# Side-chain swaps in a minibinder for a Bacteroidota monooxygenase

A proline sits beside a leucine near the end of a helix in the target, an antibiotic biosynthesis monooxygenase from Bacteroidota. The site around it spans helices, strands and loops, with many charged residues. Facing it is a 63-residue minibinder, which presents its second and third helices and the loop between them. All structures and binding effects described here are computed, not measured.

Target sequence: MNKKEIYVYAKWQVKVGKLNDVLQIMKEASQKSAEEKGNLFYKIHQSKTDENTLILFEGYENESAVESHRNSEHYKTLVLEQVLPLLENREVIVMNSLF

Starting binder: SFVEQARKIKELFAKYGSDTQREAGEQVLRMAEQAEQQDPAELQEIIEFARRKALRYRRRAQQ

This is the structural model for those sequences.
Amino acid sequence: MNKKEIYVYAKWQVKVGKLNDVLQIMKEASQKSAEEKGNLFYKIHQSKTDENTLILFEGYENESAVESHRNSEHYKTLVLEQVLPLLENREVIVMNSLF
Amino acid sequence: SFVEQARKIKELFAKYGSDTQREAGEQVLRMAEQAEQQDPAELQEIIEFARRKALRYRRRAQQ
């Protein structure tokens, strides 16, 4: 079975004073993302040494599932419109599974 | 280029949008300036989404 699972790492540096706002928005966004048909998981982690650094780790069944996520209303309205303005910096690495 | 597109979007958000929308336009520009830290396909979709919103804001302001 030739599954092309896609994993996504994202590092968000949240603007000073905006962490609680981001976490409030992401409670809904993460729940809705995890409910997507092609989502395998959607996890948000906080750095133990910098409270304003969040690491997202996401799994999708294939590239089509990633595209569906990016076209979803919750991605556009919660992440793009509300979270991104609250970030100082954002890095994303889209990954193939090797082992 | 994504930077030039994002700069125009930022100008439209600043001119026709709210204070919050102005900040969103600034973030779109920041992401385009940091394109090597983004997924290219996602950045393209983000730019297109922001462009459509910028034009919508202008259209509403000019009614």

Each mutant carries one swap in the binder and is compared with the template, meaning the best design so far.

## Ala24 to Leu

Q: Binder Ala24, in helix 2, rests against target Pro85. Does Leu make the binder stickier?

A: Yes, it is predicted to be far stickier, and this mutant becomes the template. Leu24 keeps Pro85 and also reaches target Leu84, probably burying more of this nonpolar patch.

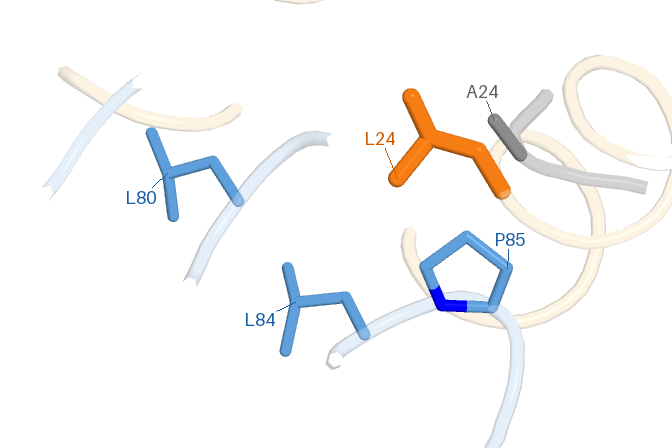
Ala24 to Leu, with the old side chain gray, the new one orange, and target Leu80, Leu84 and Pro85 blue. Here and below, any dashes link polar atoms that lie close in one sampled model; the text goes by what most predictions agree on, which may be fewer bonds.

## Leu24 to Ile

Q: Leu24 now covers target Leu84 and Pro85. Would Ile be a step backward?

A: Yes, predicted binding worsens sharply, so Leu stays. Ile24 touches target Glu81 and Pro85 but misses Leu84, as Ala did. Branching closer to the backbone seems to put its bulk in a less useful place.

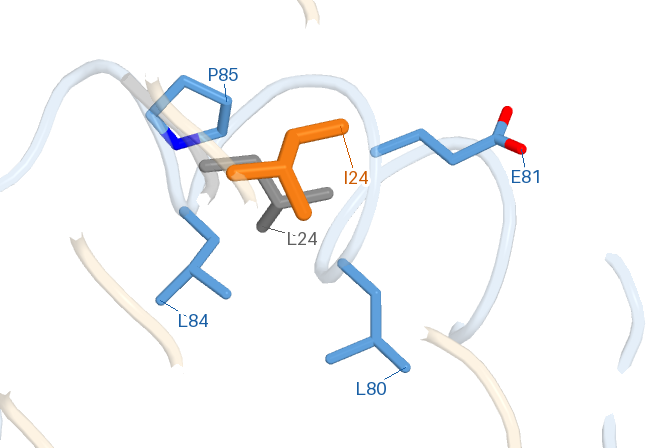
Leu24 to Ile, beside target Leu80, Glu81, Leu84 and Pro85.

## Gln27 to Ile

Q: Gln27, in helix 2, leans on target Leu84 and hydrogen-bonds to the backbone of Leu87 and Glu88. Is Ile an upgrade or a downgrade?

A: A predicted upgrade, and it joins the template. Ile27 nestles against target Leu84, Leu87 and Asn89. Elsewhere, binder Arg30 settles against target Glu88, while binder Gln38 loses a hydrogen bond to target Arg90. The closer nonpolar fit apparently outweighs the lost hydrogen bonds.

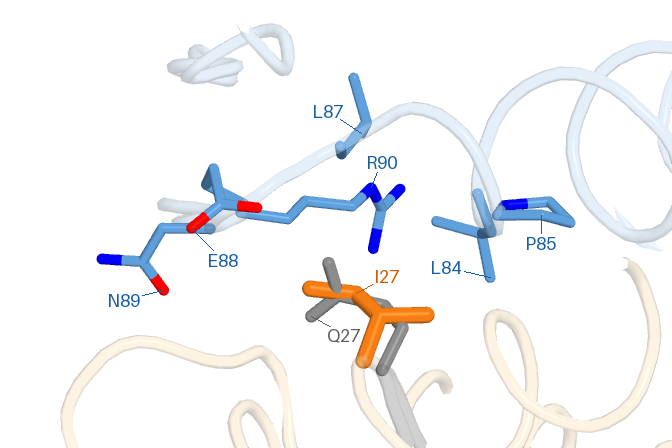
Gln27 to Ile, with target Leu84, Leu87, Glu88 and Asn89.

## Asp19 to Glu

Q: Asp19, in helix 2, has no lasting contact with the target. How would binding shift with Glu?

A: It is not expected to shift appreciably, and the template keeps Asp. Glu19 carries the same charge on a longer arm and likewise finds no stable partner.

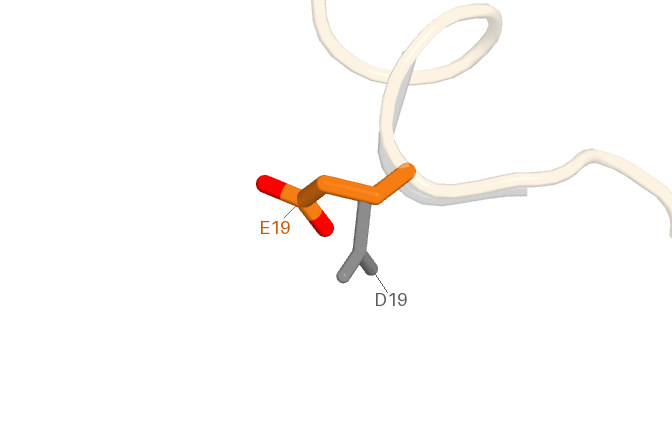
Asp19 to Glu, with no target residue near enough to draw.

## Arg30 to Lys

Q: Arg30, in helix 2, lies against target Glu88 and hydrogen-bonds to its backbone. Is Lys positive, negative or null for affinity?

A: Null, by prediction, so Arg remains. Lys30 gives up the packing but keeps the hydrogen bond, suggesting that either long, positive side chain can serve.

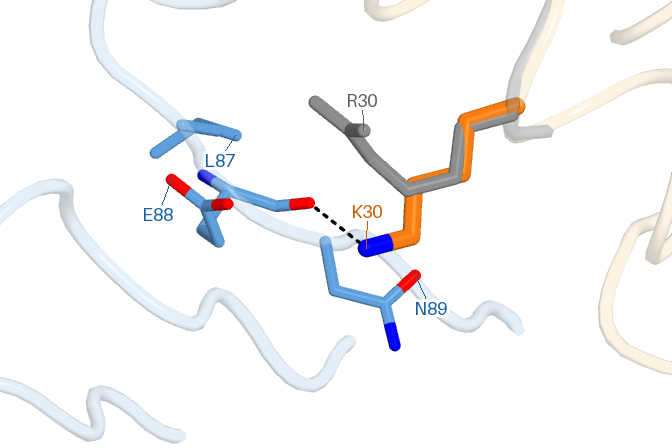
Arg30 to Lys, near target Leu87, Glu88 and Asn89.

## Phe49 to Asp

Q: Phe49, in helix 3, presses on target Leu80 and Glu81. Is Asp a gain-of-affinity swap?

A: No, it greatly reduces computed affinity and is dropped. The mutant cannot be placed reliably on the target. A likely cause is that Asp strips the cover from Leu80 and brings a negative charge toward Glu81.

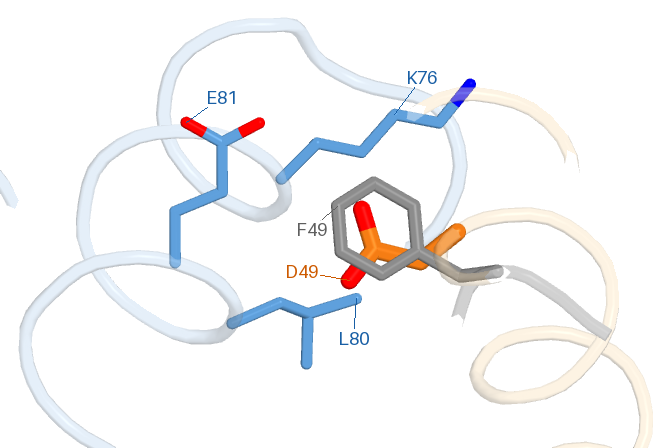
Phe49 to Asp, overlaid on the template's pose, with target Lys76, Leu80 and Glu81.

## Gln38 to His

Q: Gln38, in the binder's loop, hydrogen-bonds to the backbone of target Arg90. Does His make the binder stickier?

A: No, it is modelled as much less sticky, and Gln stays. His38 retains the hydrogen bond and even adds packing against Arg90, so the contacts do not explain the loss.

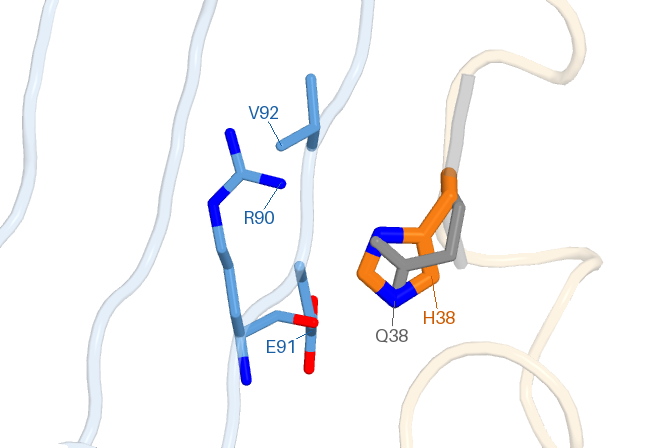
Gln38 to His, beside target Arg90, Glu91 and Val92.

## Gln38 to Val

Q: Would trading Gln38, with its bond to the target's Arg90 backbone, for Val be a step backward?

A: Yes, a long one in the predictions, and the template is unchanged. No dependable binding arrangement emerges. Val's side chain cannot hydrogen-bond, but since His can and also falls short, Gln's length and flexibility may matter too.

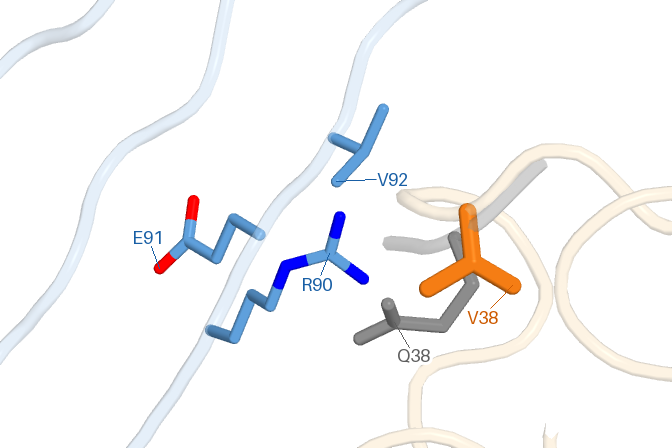
Gln38 to Val, beside target Arg90, Glu91 and Val92.

## Ile27 to Leu

Q: Ile27 touches target Leu84, Leu87 and Asn89. Is its isomer Leu an upgrade or a downgrade?

A: A large predicted downgrade, so Ile stays. Leu27 holds Leu84 and Asn89 but lets go of Leu87. Binder Arg30 also stops packing against target Glu88, although binder Ile46 picks up Leu84. Shape appears decisive, and the preference is the reverse of that at position 24.

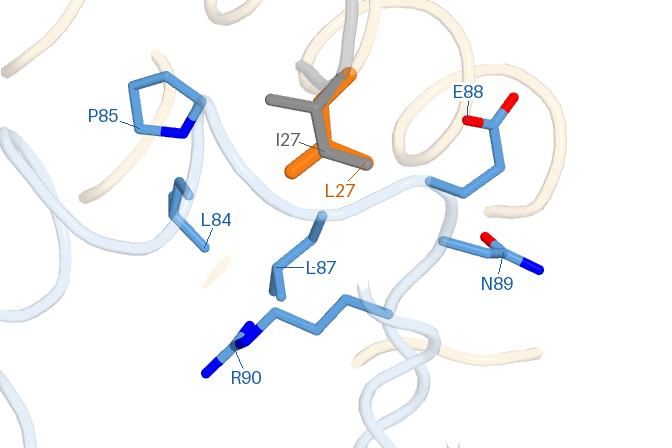
Ile27 to Leu, with target Leu84, Leu87, Glu88 and Asn89.

## Glu23 to Trp

Q: Glu23, in helix 2, forms a salt bridge with target Lys15 and rests on Pro85. How would binding shift with Trp?

A: It is expected to weaken greatly, and Glu is kept. The mutant's position on the target is uncertain. Trp cannot pair charges with Lys15, and its broad rings may crowd the site.

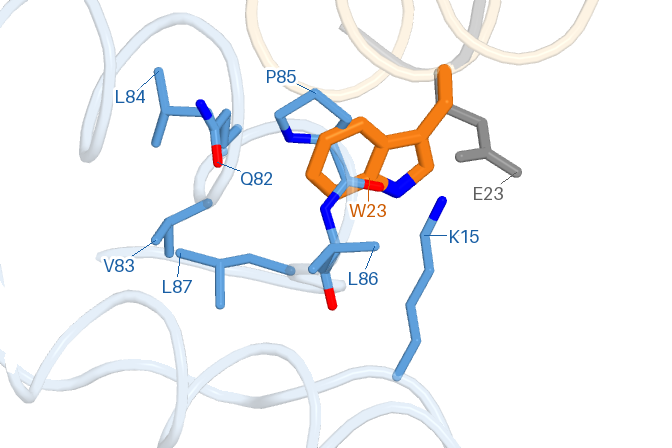
Glu23 to Trp, overlaid on the template's pose, with target residues including Lys15, Leu84 and Pro85.

## Ile27 to Ala

Q: Ile27 spans target Leu84, Leu87 and Asn89. Is trimming it to Ala positive, negative or null for affinity?

A: Negative, by prediction, so Ile remains. Ala27 reaches only Leu84. Binder Thr20 leaves target Pro85, and binder Arg30 slips off target Glu88 to bond with the Leu87 backbone, near the like-charged Lys15. Binder Met31 gains contact with Leu84, apparently too little to compensate. Ala costs less than Leu does, so an ill-fitting side chain here may be worse than a small one.

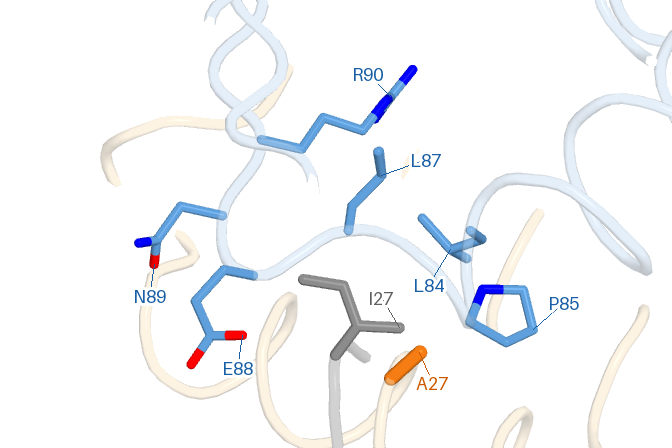
Ile27 to Ala, with target Leu84, Pro85, Leu87 and Asn89.

## Met31 to Lys

Q: Met31, in helix 2, lies against target Arg90 in the current template. Is Lys a gain-of-affinity swap?

A: No, predicted affinity falls steeply, and Met stays. The modelling settles on no clear complex. Lys is similar in length, but its positive charge probably repels Arg90.

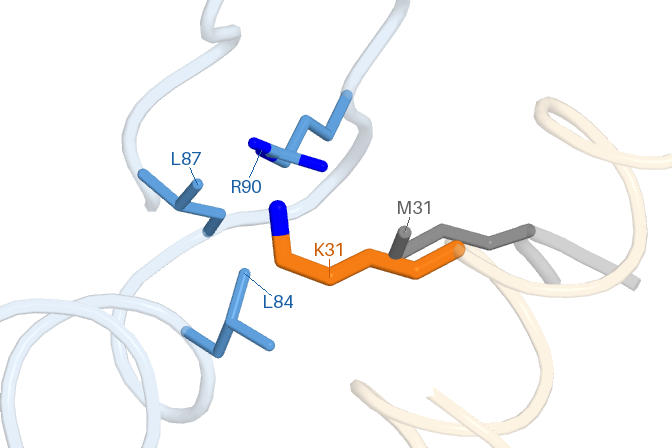
Met31 to Lys, overlaid on the template's pose, with target Leu84, Leu87 and Arg90.

## Gln37 to Arg

Q: Gln37, in the loop, touches target Glu91 and makes a backbone-to-backbone hydrogen bond with Val92. Does Arg make the binder stickier?

A: No, it is computed to be far less sticky and is set aside. Arg might seem a natural partner for Glu91, but the mutant has no trustworthy placement, leaving the loss unexplained.

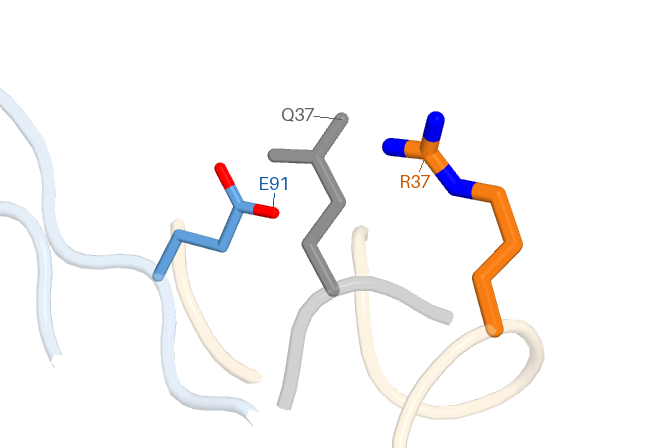
Gln37 to Arg, overlaid on the template's pose, with target Glu91.

## Ile46 to Met

Q: Ile46, in helix 3, sits against target Leu80. Would Met be a step backward?

A: Yes, modelled binding worsens greatly, so Ile stays. Met46 meets target Leu84 instead. Binder Gln38, Asp39 and Glu42 all gain contact with target Val92, while Glu42 loses its packing against target Arg70. These new contacts seem a poor exchange for a compact fit on Leu80.

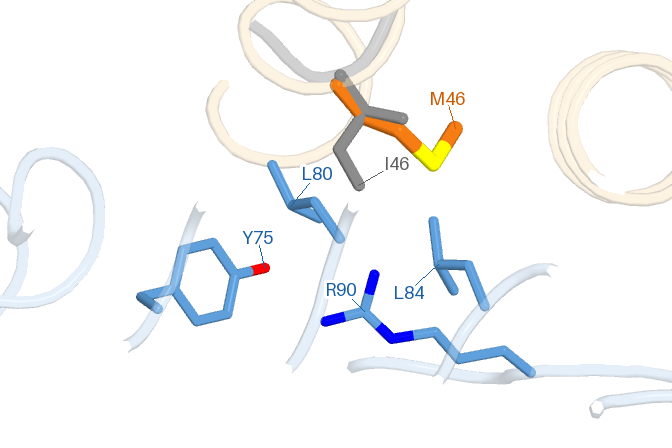
Ile46 to Met, among target Tyr75, Leu80, Leu84 and Arg90.

## Gln37 to Met

Q: Gln37 still rests on target Glu91 and pairs backbones with Val92. Is Met an upgrade or a downgrade?

A: Neither; the prediction is a sideways move, and the template keeps Gln. Met37 preserves these contacts, so the side-chain amide looks dispensable. Given the result with Arg, a slim, uncharged residue may be what fits.

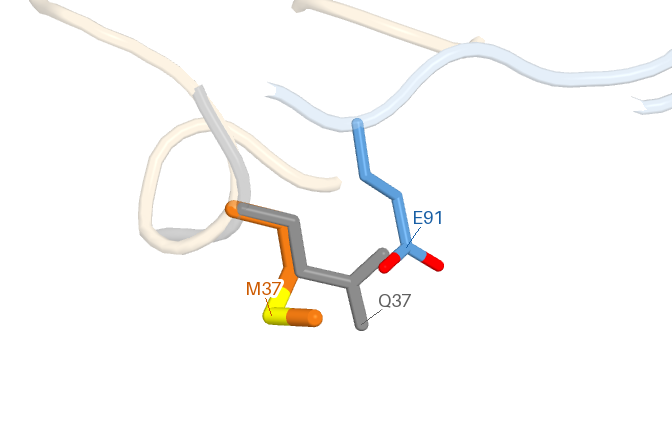
Gln37 to Met, next to target Glu91.

## Ile46 to Tyr

Q: How would binding shift if Ile46, the partner of target Leu80, became Tyr?

A: It is predicted to weaken severely, and Ile stays again. No convincing bound structure results. The ring is probably too bulky, which agrees with Met in pointing to a space suited to a compact side chain.

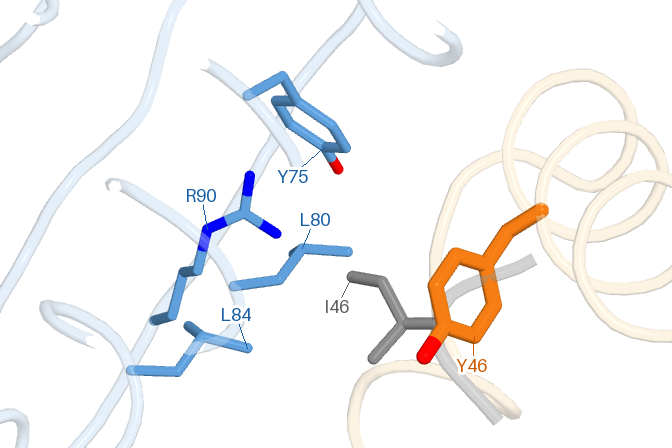
Ile46 to Tyr, overlaid on the template's pose, with target Tyr75, Leu80, Leu84 and Arg90.

## Tyr57 to Ala

Q: Tyr57, in helix 3, makes no consistent contact with the target. Is Ala positive, negative or null for affinity?

A: Positive, by prediction, and the swap enters the template. Ala57 does not engage the target either, and binder Lys53 stops packing against target Glu81 while keeping their salt bridge. The contacts do not account for the gain.

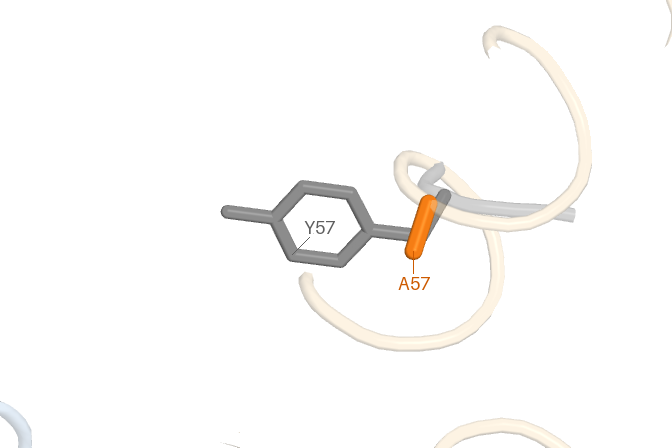
Tyr57 to Ala, with no target residue near enough to draw.

## The resulting design

The best design of the series combines Ala24 to Leu, Gln27 to Ile and Tyr57 to Ala. Its predicted binding ranks far above that of the starting binder, and its interface is modelled with confidence.

Final binder: SFVEQARKIKELFAKYGSDTQRELGEIVLRMAEQAEQQDPAELQEIIEFARRKALRARRRAQQ

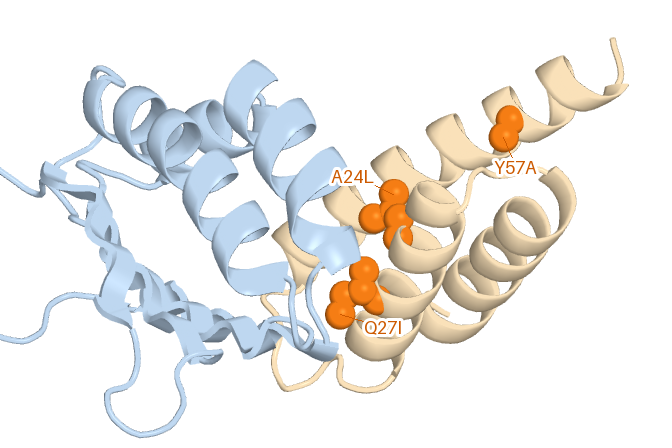
The whole final complex, with the target pale blue, the binder pale orange, and side chains that differ from the start as orange spheres.

## What this target wants from a binder

The predictions favor closely fitted nonpolar side chains over target Leu80, Leu84, Pro85 and Leu87. On binder helix 2, that means Leu24 across Leu84 and Pro85, and Ile27 reaching Leu87. On helix 3, it means compact Ile46 and aromatic Phe49 against Leu80. Greasiness alone seems insufficient, since exchanging Leu and Ile at either 24 or 27 carries a large predicted cost.

Around that patch, they favor acidic Glu23 opposite target Lys15, neutral Met31 against target Arg90, and Gln38 bonded to the Arg90 backbone. Binder Asp39 and Glu42 form salt bridges with target Arg70, though no swap tests them. There is some freedom for Asp or Glu at binder position 19, Arg or Lys at 30, and Gln or Met at 37. Ala is preferred to Tyr at 57, for unclear reasons.

The predictions argue against placing like charges together, as with Lys at 31 or Asp at 49, and against shrinking Ile27. They also disfavor Trp at 23, Arg at 37, His or Val at 38, and Met or Tyr at 46, even where the newcomer adds contacts.